Interface edits in a minibinder against a Nocardia DUF4254 protein

The target is the DUF4254 domain-containing protein from Nocardia cyriacigeorgica.

Target sequence: MTTALEPETDLAWLDQETLLSAIRGHHVGPHPLAGWAHALGAIHTQLLRDGQQPSLLAGRRESIAAIDRWLAPRLPRPHPSATARPDTVGMVIDRIAATQVQALDELMNRAADHPVVHECWCRLAKLVEDYTDLITAIDRRSCWLPTLTVL

Starting binder sequence: SWDEVLLETVIIMKGVIKELEAMGAKVEATGDEELIEEFREIKSAIDDKLFGQFLRAAIQVASDAQ

Predicted complex (target, then binder):
Amino acid sequence: MTTALEPETDLAWLDQETLLSAIRGHHVGPHPLAGWAHALGAIHTQLLRDGQQPSLLAGRRESIAAIDRWLAPRLPRPHPSATARPDTVGMVIDRIAATQVQALDELMNRAADHPVVHECWCRLAKLVEDYTDLITAIDRRSCWLPTLTVL
Amino acid sequence: SWDEVLLETVIIMKGVIKELEAMGAKVEATGDEELIEEFREIKSAIDDKLFGQFLRAAIQVASDAQ
């Protein structure tokens, strides 16, 4: 049970459906995570179209860093027994953005029964579940995120 | 089976996306800014509902398989 000195809900997470909607380019409201998710969706769409342009890669890195920098003072302190994770929330959101953009691109350019289409959509579903588990684990103080590096 | 259900959902989603893109092209060609904005809102609502239903089903399928 959380004490009265430390509120349990200092951070309101963006739910998975709203996150994915923002990445697809829809306007989903003022939540700061939605803005960066939207930017990452646009960046990954452009990366598919224009290739590995340095400005796009820089914008991707900046969006990831912005997410992690915004979260750092807002995350609860993990328990000493918490387990380490290999990636930050910014990295997880970026991977979801890349995968949703790819899954839609493959859907529109291949037959619906193509193995790559199925693989991409299954991968997306797993990443979305991982995001939900991650934010739950953060709120329960059961995981350590990698050291955040401000870019 | 699991794969068959997900495949059917993907086929439906592709058909809906194609229909929305075709309708969007017609709406854009009108040049009517109010109609264009209304369509974007409708497309967003349909898109979000479809994706939400699909991903919720896919996650539930993966959870039940474990």
């Amino acid at each position: 049970m959380t004490t009265a000195l430390e509120p349990e809900t200092d951070l309101a997470w963006l739910d998975q459906e709203t996150l994915l909607s923002a990445i697809r380019g829809h306007h989903v409201g003022p939540h700061p995570l939605a803005g960066w998710a939207h930017a990452l969706g646009a960046i990954h769409t452009q990366l598919l179209r224009d290739g590995q342009q340095p400005s796009l890669l820089a914008g991707r890195r900046e969006s990831i860093a912005a997410i992690d920098r915004w979260l750092a003072p807002r995350l609860p302190r993990p328990h000493p027994s918490a387990t380490a994770r290999p990636d930050t929330v910014g990295m997880v959101i970026d991977r979801i953005a890349a995968t949703q953009v790819q899954a839609l691109d493959e859907l529109m350019n291949r037959a619906a029964d193509h193995p790559v289409v199925h693989e991409c959509w299954c991968r997306l579903a797993k990443l979305v579940e991982d995001y939900t588990d991650l934010i739950t684990a953060i709120d329960r103080r059961s995981c350590w995120l990698p050291t955040l590096t401000v870019l | 089976s699991w794969d068959e259900v997900l495949l059917e959902t993907v086929i439906i989603m592709k058909g809906v996306i194609k229909e929305l893109e075709a309708m969007g092209a017609k709406v854009e060609a009108t040049g009517d800014e109010e109609l264009i904005e209304e369509f974007r809102e409708i497309k967003s609502a349909i898109d979000d509902k479809l994706f939400g239903q699909f991903l919720r089903a896919a996650i539930q399928v993966a959870s039940d398989a474990q």

All structures are predicted, and each binding outcome is computed from them rather than measured.

The starting binder serves as the template until a variant improves on it. The first variant carries D48L, replacing a helix 2 aspartate that hydrogen-bonds to target S21 and forms a salt bridge with target R24. The edit is predicted to be deleterious. Leucine rests against target E17 but makes neither polar link, and binder D47 loses its hydrogen bond to target H26. These losses probably outweigh the new packing.

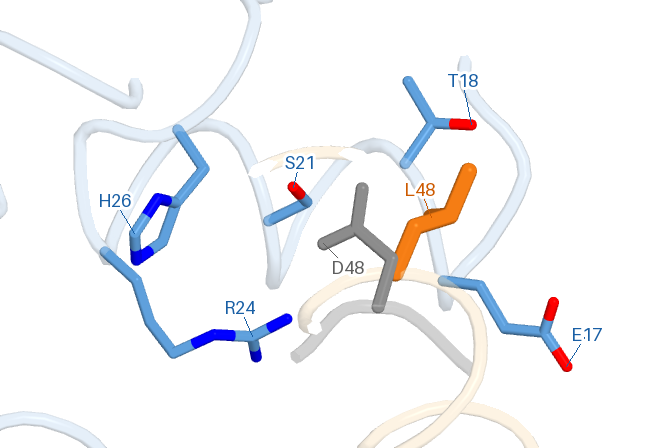
D48L near target E17, S21, R24 and H26, with the old side chain in gray, the new one in orange and target residues in blue. These views use one predicted model apiece and draw its polar contacts as dashes; the text counts only contacts that most of the models share.

D48T replaces the same partner of target S21 and R24 with threonine. The modelled interaction gets weaker. Threonine touches target E17 and keeps the S21 hydrogen bond but not the salt bridge, which suggests that negative charge matters here.

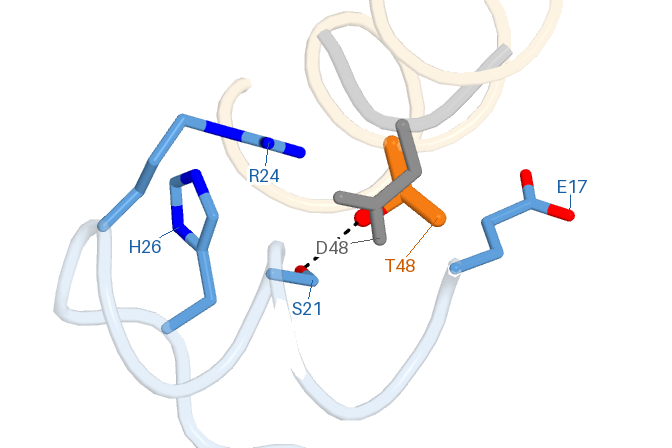
D48T beside target E17, S21, R24 and H26.

A62H enlarges a helix 2 alanine that only grazes target E129. The predicted effect is neutral. Histidine lies against target K126 and hydrogen-bonds to E129, contacts that may be too exposed to add much.

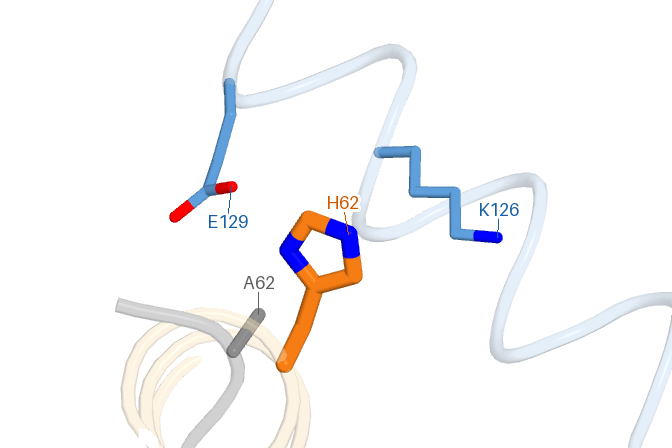
A62H with target K126 and E129.

In helix 1, V10I extends a valine in marginal contact with target L107, A112 and V117. The modelled interaction is essentially unchanged. Isoleucine fits more closely against all three, so tighter packing here seems insufficient by itself.

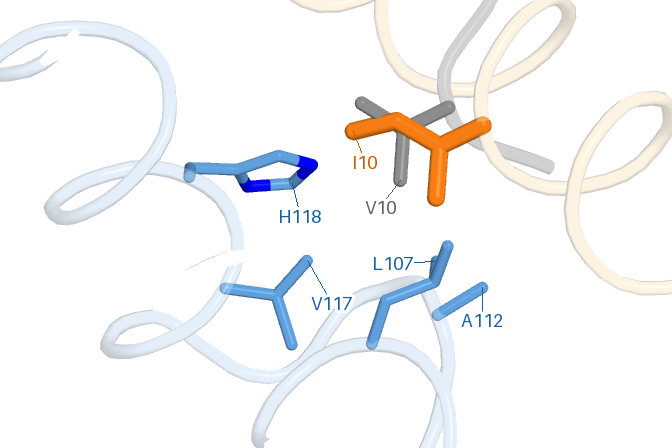
V10I among target L107, A112, V117 and H118.

The next variant combines I17M and D47A. Binder I17, in helix 1, touches target M108, while D47, in helix 2, forms a salt bridge with target R24 and a hydrogen bond with H26. The pair is predicted to be deleterious. Methionine still reaches M108, whereas alanine has no stable partner. Losing the aspartate's polar links is a plausible cause, although neither edit is tested alone.

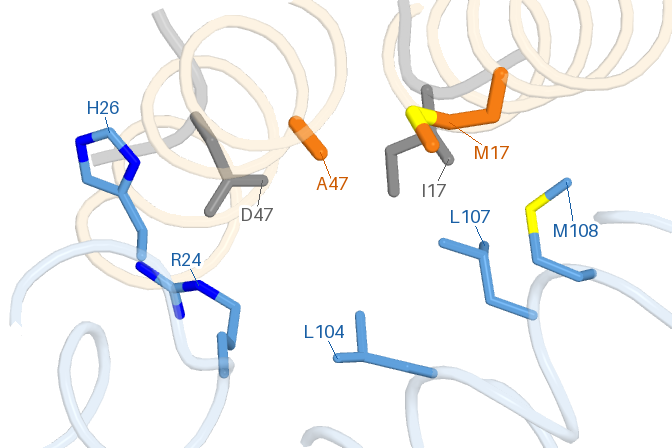
I17M and D47A with target R24, H26 and M108.

F51D puts aspartate in place of a helix 2 phenylalanine that sits against target R24, L104 and W121. The modelled interaction gets much weaker, and the binder can no longer be placed reliably on the target. Exchanging an aromatic ring for a charge on this largely nonpolar surface likely removes packing and adds a cost for shedding water.

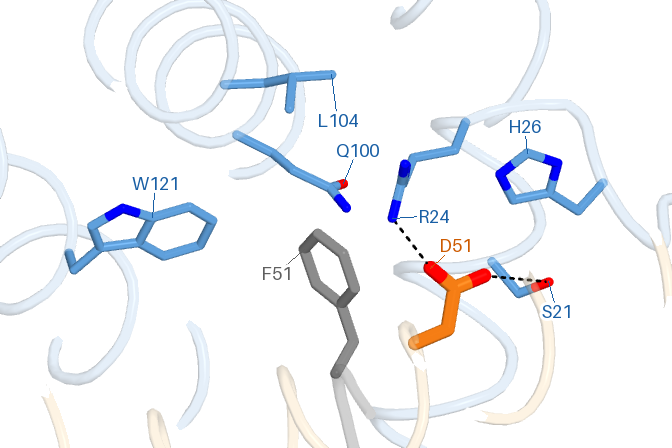
F51D with target R24, L104 and W121.

Another variant pairs F51D with K14L. Binder K14, in helix 1, lies along target L107 and M108 and hydrogen-bonds to the backbone of L107 and R110. The combination is predicted to be strongly deleterious. Again no dependable bound arrangement emerges, and since F51D does this alone, the effect of K14L cannot be read.

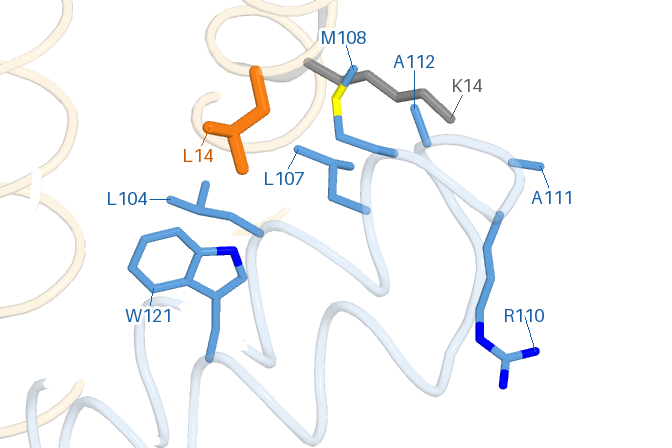
K14L near target L107, M108 and R110.

F51W places a larger ring at the position facing target R24, L104 and W121. This edit is predicted to be neutral. Tryptophan keeps those partners and adds target Q100, consistent with a site that accepts either aromatic residue in this template.

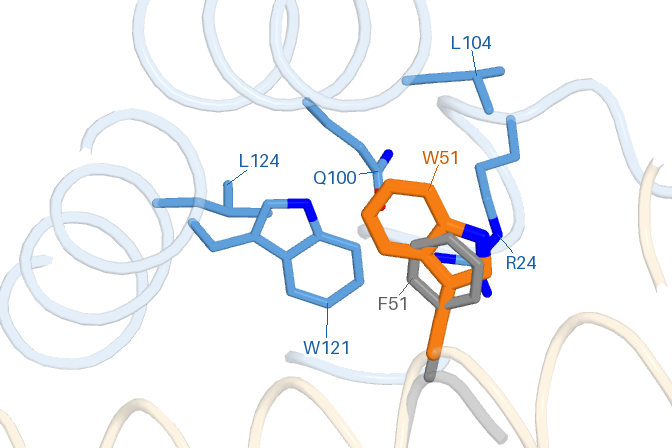
F51W among target R24, Q100, L104 and W121.

F54V shrinks a helix 2 phenylalanine that contacts target W121. The modelled interaction gets much stronger, and this variant becomes the template. Valine still touches W121, while binder A58, I59 and V61 gain contacts with target W121, A125 and C122, respectively. The bulky ring may have held this end of the helix away from the target. The gain comes despite binder D47 losing its salt bridge to target R24.

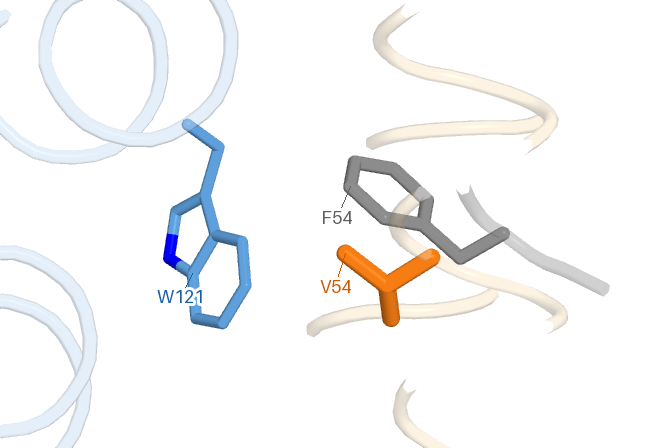
F54V beside target W121.

With V54 carried forward, I11K alters a helix 1 isoleucine that just brushes target A112. The predicted effect is neutral. Lysine settles against A112, probably leaving its charged tip in solvent.

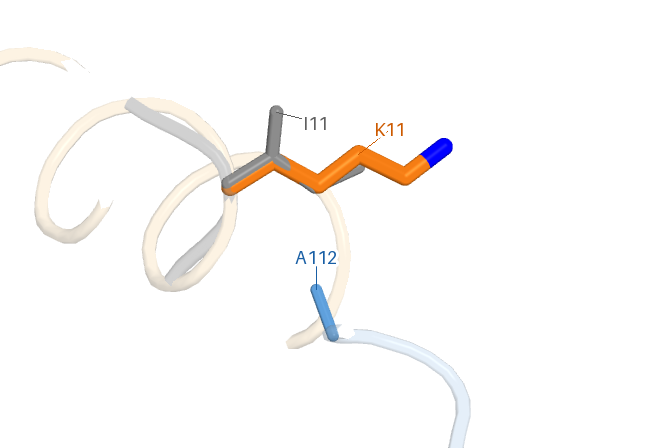
I11K beside target A112.

L7P replaces a helix 1 leucine resting on target A112 and D113. The modelled interaction gets weaker. Proline scarcely reaches either residue, and the hydrogen bond from binder D3 to target H118 disappears, although binder W2 gains contacts nearby. Lacking a backbone amide hydrogen, proline likely distorts the start of the helix.

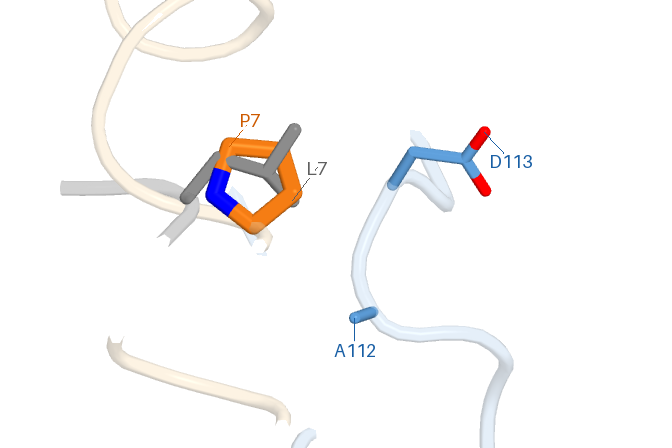
L7P with target A112 and D113.

I59A trims a helix 2 isoleucine that touches target A125 and E129. The modelled interaction stays about the same. Alanine retains only a faint contact with A125, suggesting that the larger side chain contributes little.

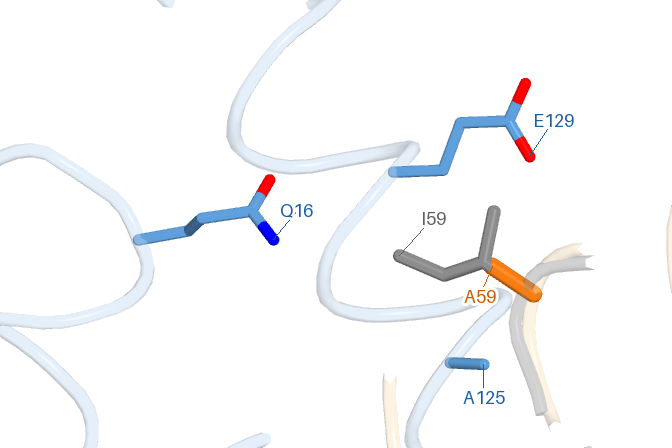
I59A near target Q16, A125 and E129.

K14V and S44H together change the lysine bonded to the backbone of target L107 and R110 and a helix 2 serine touching target H26. The pair is predicted to be neutral. Valine loses the hydrogen bonds but stays against target L107 and M108, and histidine keeps the H26 contact. The lysine's bonds appear dispensable, unless the histidine or new packing by binder V10 and I11 compensates.

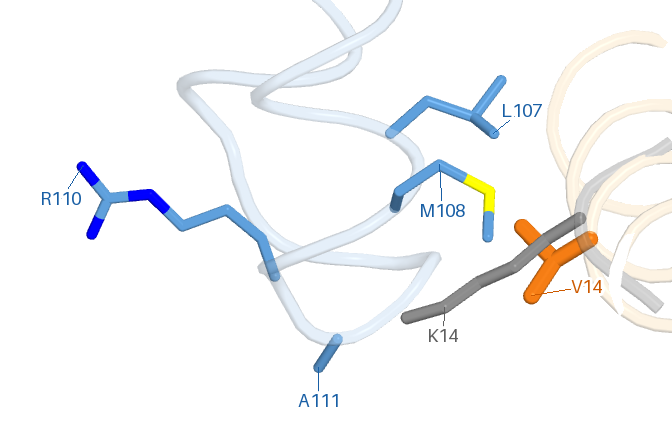
K14V with target L107, M108 and R110.

F51W is next combined with A62E. In the current template, binder F51 contacts target R24, Q100, L104 and W121, and binder A62 contacts target K126. The variant is predicted to be deleterious. Tryptophan trades Q100 for target L107, while glutamate forms a salt bridge with K126 and touches target C122, which binder V61 no longer reaches. These contacts do not clearly explain the result. F51W was neutral only in the earlier template, so neither edit can be singled out.

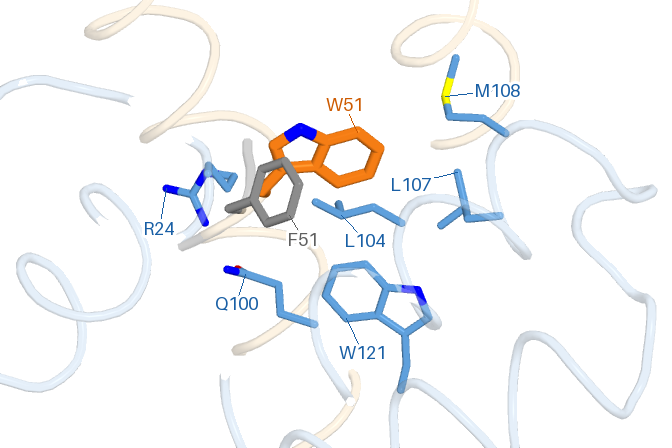
F51W with target R24, Q100, L104, L107 and W121.

K14M and L55K replace the lysine beside target L107, M108 and R110 and a helix 2 leucine resting on target A125. The modelled interaction gets much weaker, and the binder shifts on the target. Methionine meets target L107, V117 and W121 without the backbone hydrogen bonds, and binder D3 and L7 lose contacts. The new lysine bonds to target Q16 and E17 while lying across L20, A125 and V128. Either edit could be responsible.

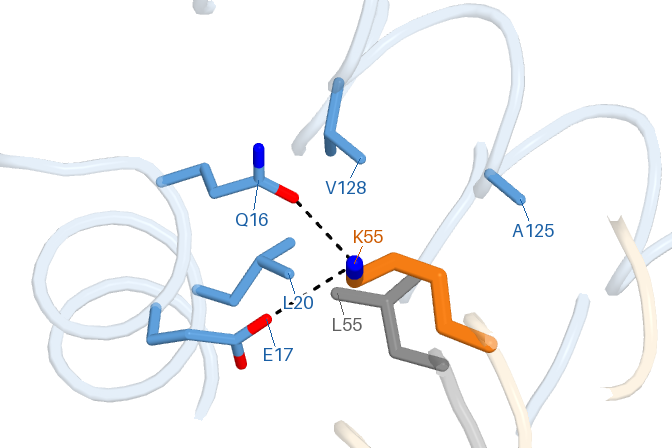
L55K, from the variant that also carries K14M, with target Q16, E17, L20, A125 and V128.

L55K alone changes the leucine at target A125 while leaving binder K14 intact. It is predicted to be strongly deleterious, so this edit suffices for a large loss. Lysine again makes a hydrogen bond to target Q16 and a salt bridge to E17, and it touches L20, but it leaves A125. Binder A58 also separates from target W121. The polar links apparently cannot repay the cost of a charge in this nonpolar patch.

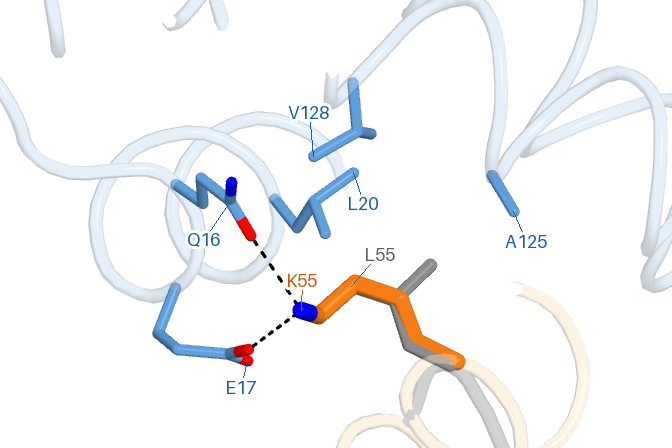
L55K alone with target Q16, E17, L20, A125 and V128.

V10L and M13Y enlarge two helix 1 residues that touch target L107 and W121, respectively. The pair is predicted to be beneficial, and both edits enter the template. Each new side chain contacts both L107 and W121, and tyrosine also reaches target L104. Binder F51 exchanges L104 for target L20, and binder D47 regains its salt bridge with target R24. Fuller coverage of the hydrophobic surface is the likely reason, though the credit cannot be divided between the edits.

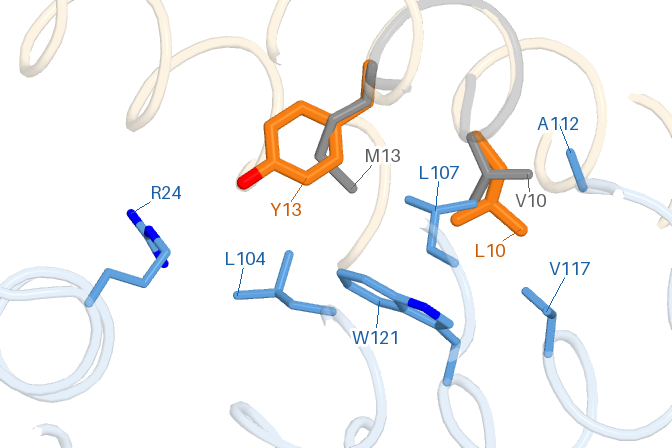
V10L and M13Y with target L104, L107 and W121.

The best design overall carries V10L, M13Y and F54V. Its interface is predicted with confidence, and its modelled interaction is much stronger than that of the starting binder.

Final binder sequence: SWDEVLLETLIIYKGVIKELEAMGAKVEATGDEELIEEFREIKSAIDDKLFGQVLRAAIQVASDAQ

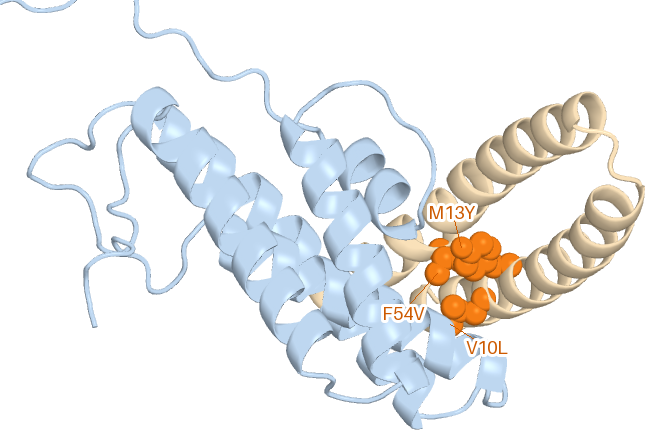
The final complex, with the target in pale blue, the binder in pale orange and side chains that differ from the start as orange spheres.

The predictions favor a binder that covers the hydrophobic surface around target L104, L107, W121 and A125 from two helices. On the binder, this means an aromatic residue at 51, a nonpolar leucine at 55, and leucine at 10 together with tyrosine at 13. At 54, compact valine is much preferred to phenylalanine, probably because it lets positions 58 to 61 approach the target. Beside this core, the models favor aspartate at 48 for target S21 and R24 and, less certainly, aspartate at 47 for target R24 and H26.

Binder positions 11 and 59 tolerate the edits tried, while 14 and 62 each accept a replacement in at least one context. The changes to avoid are a charge at 51 or 55, loss of the carboxylate at 48, proline at 7, and the pairing of F51W with A62E. In these models, an added salt bridge is no substitute for a well-fitted nonpolar core.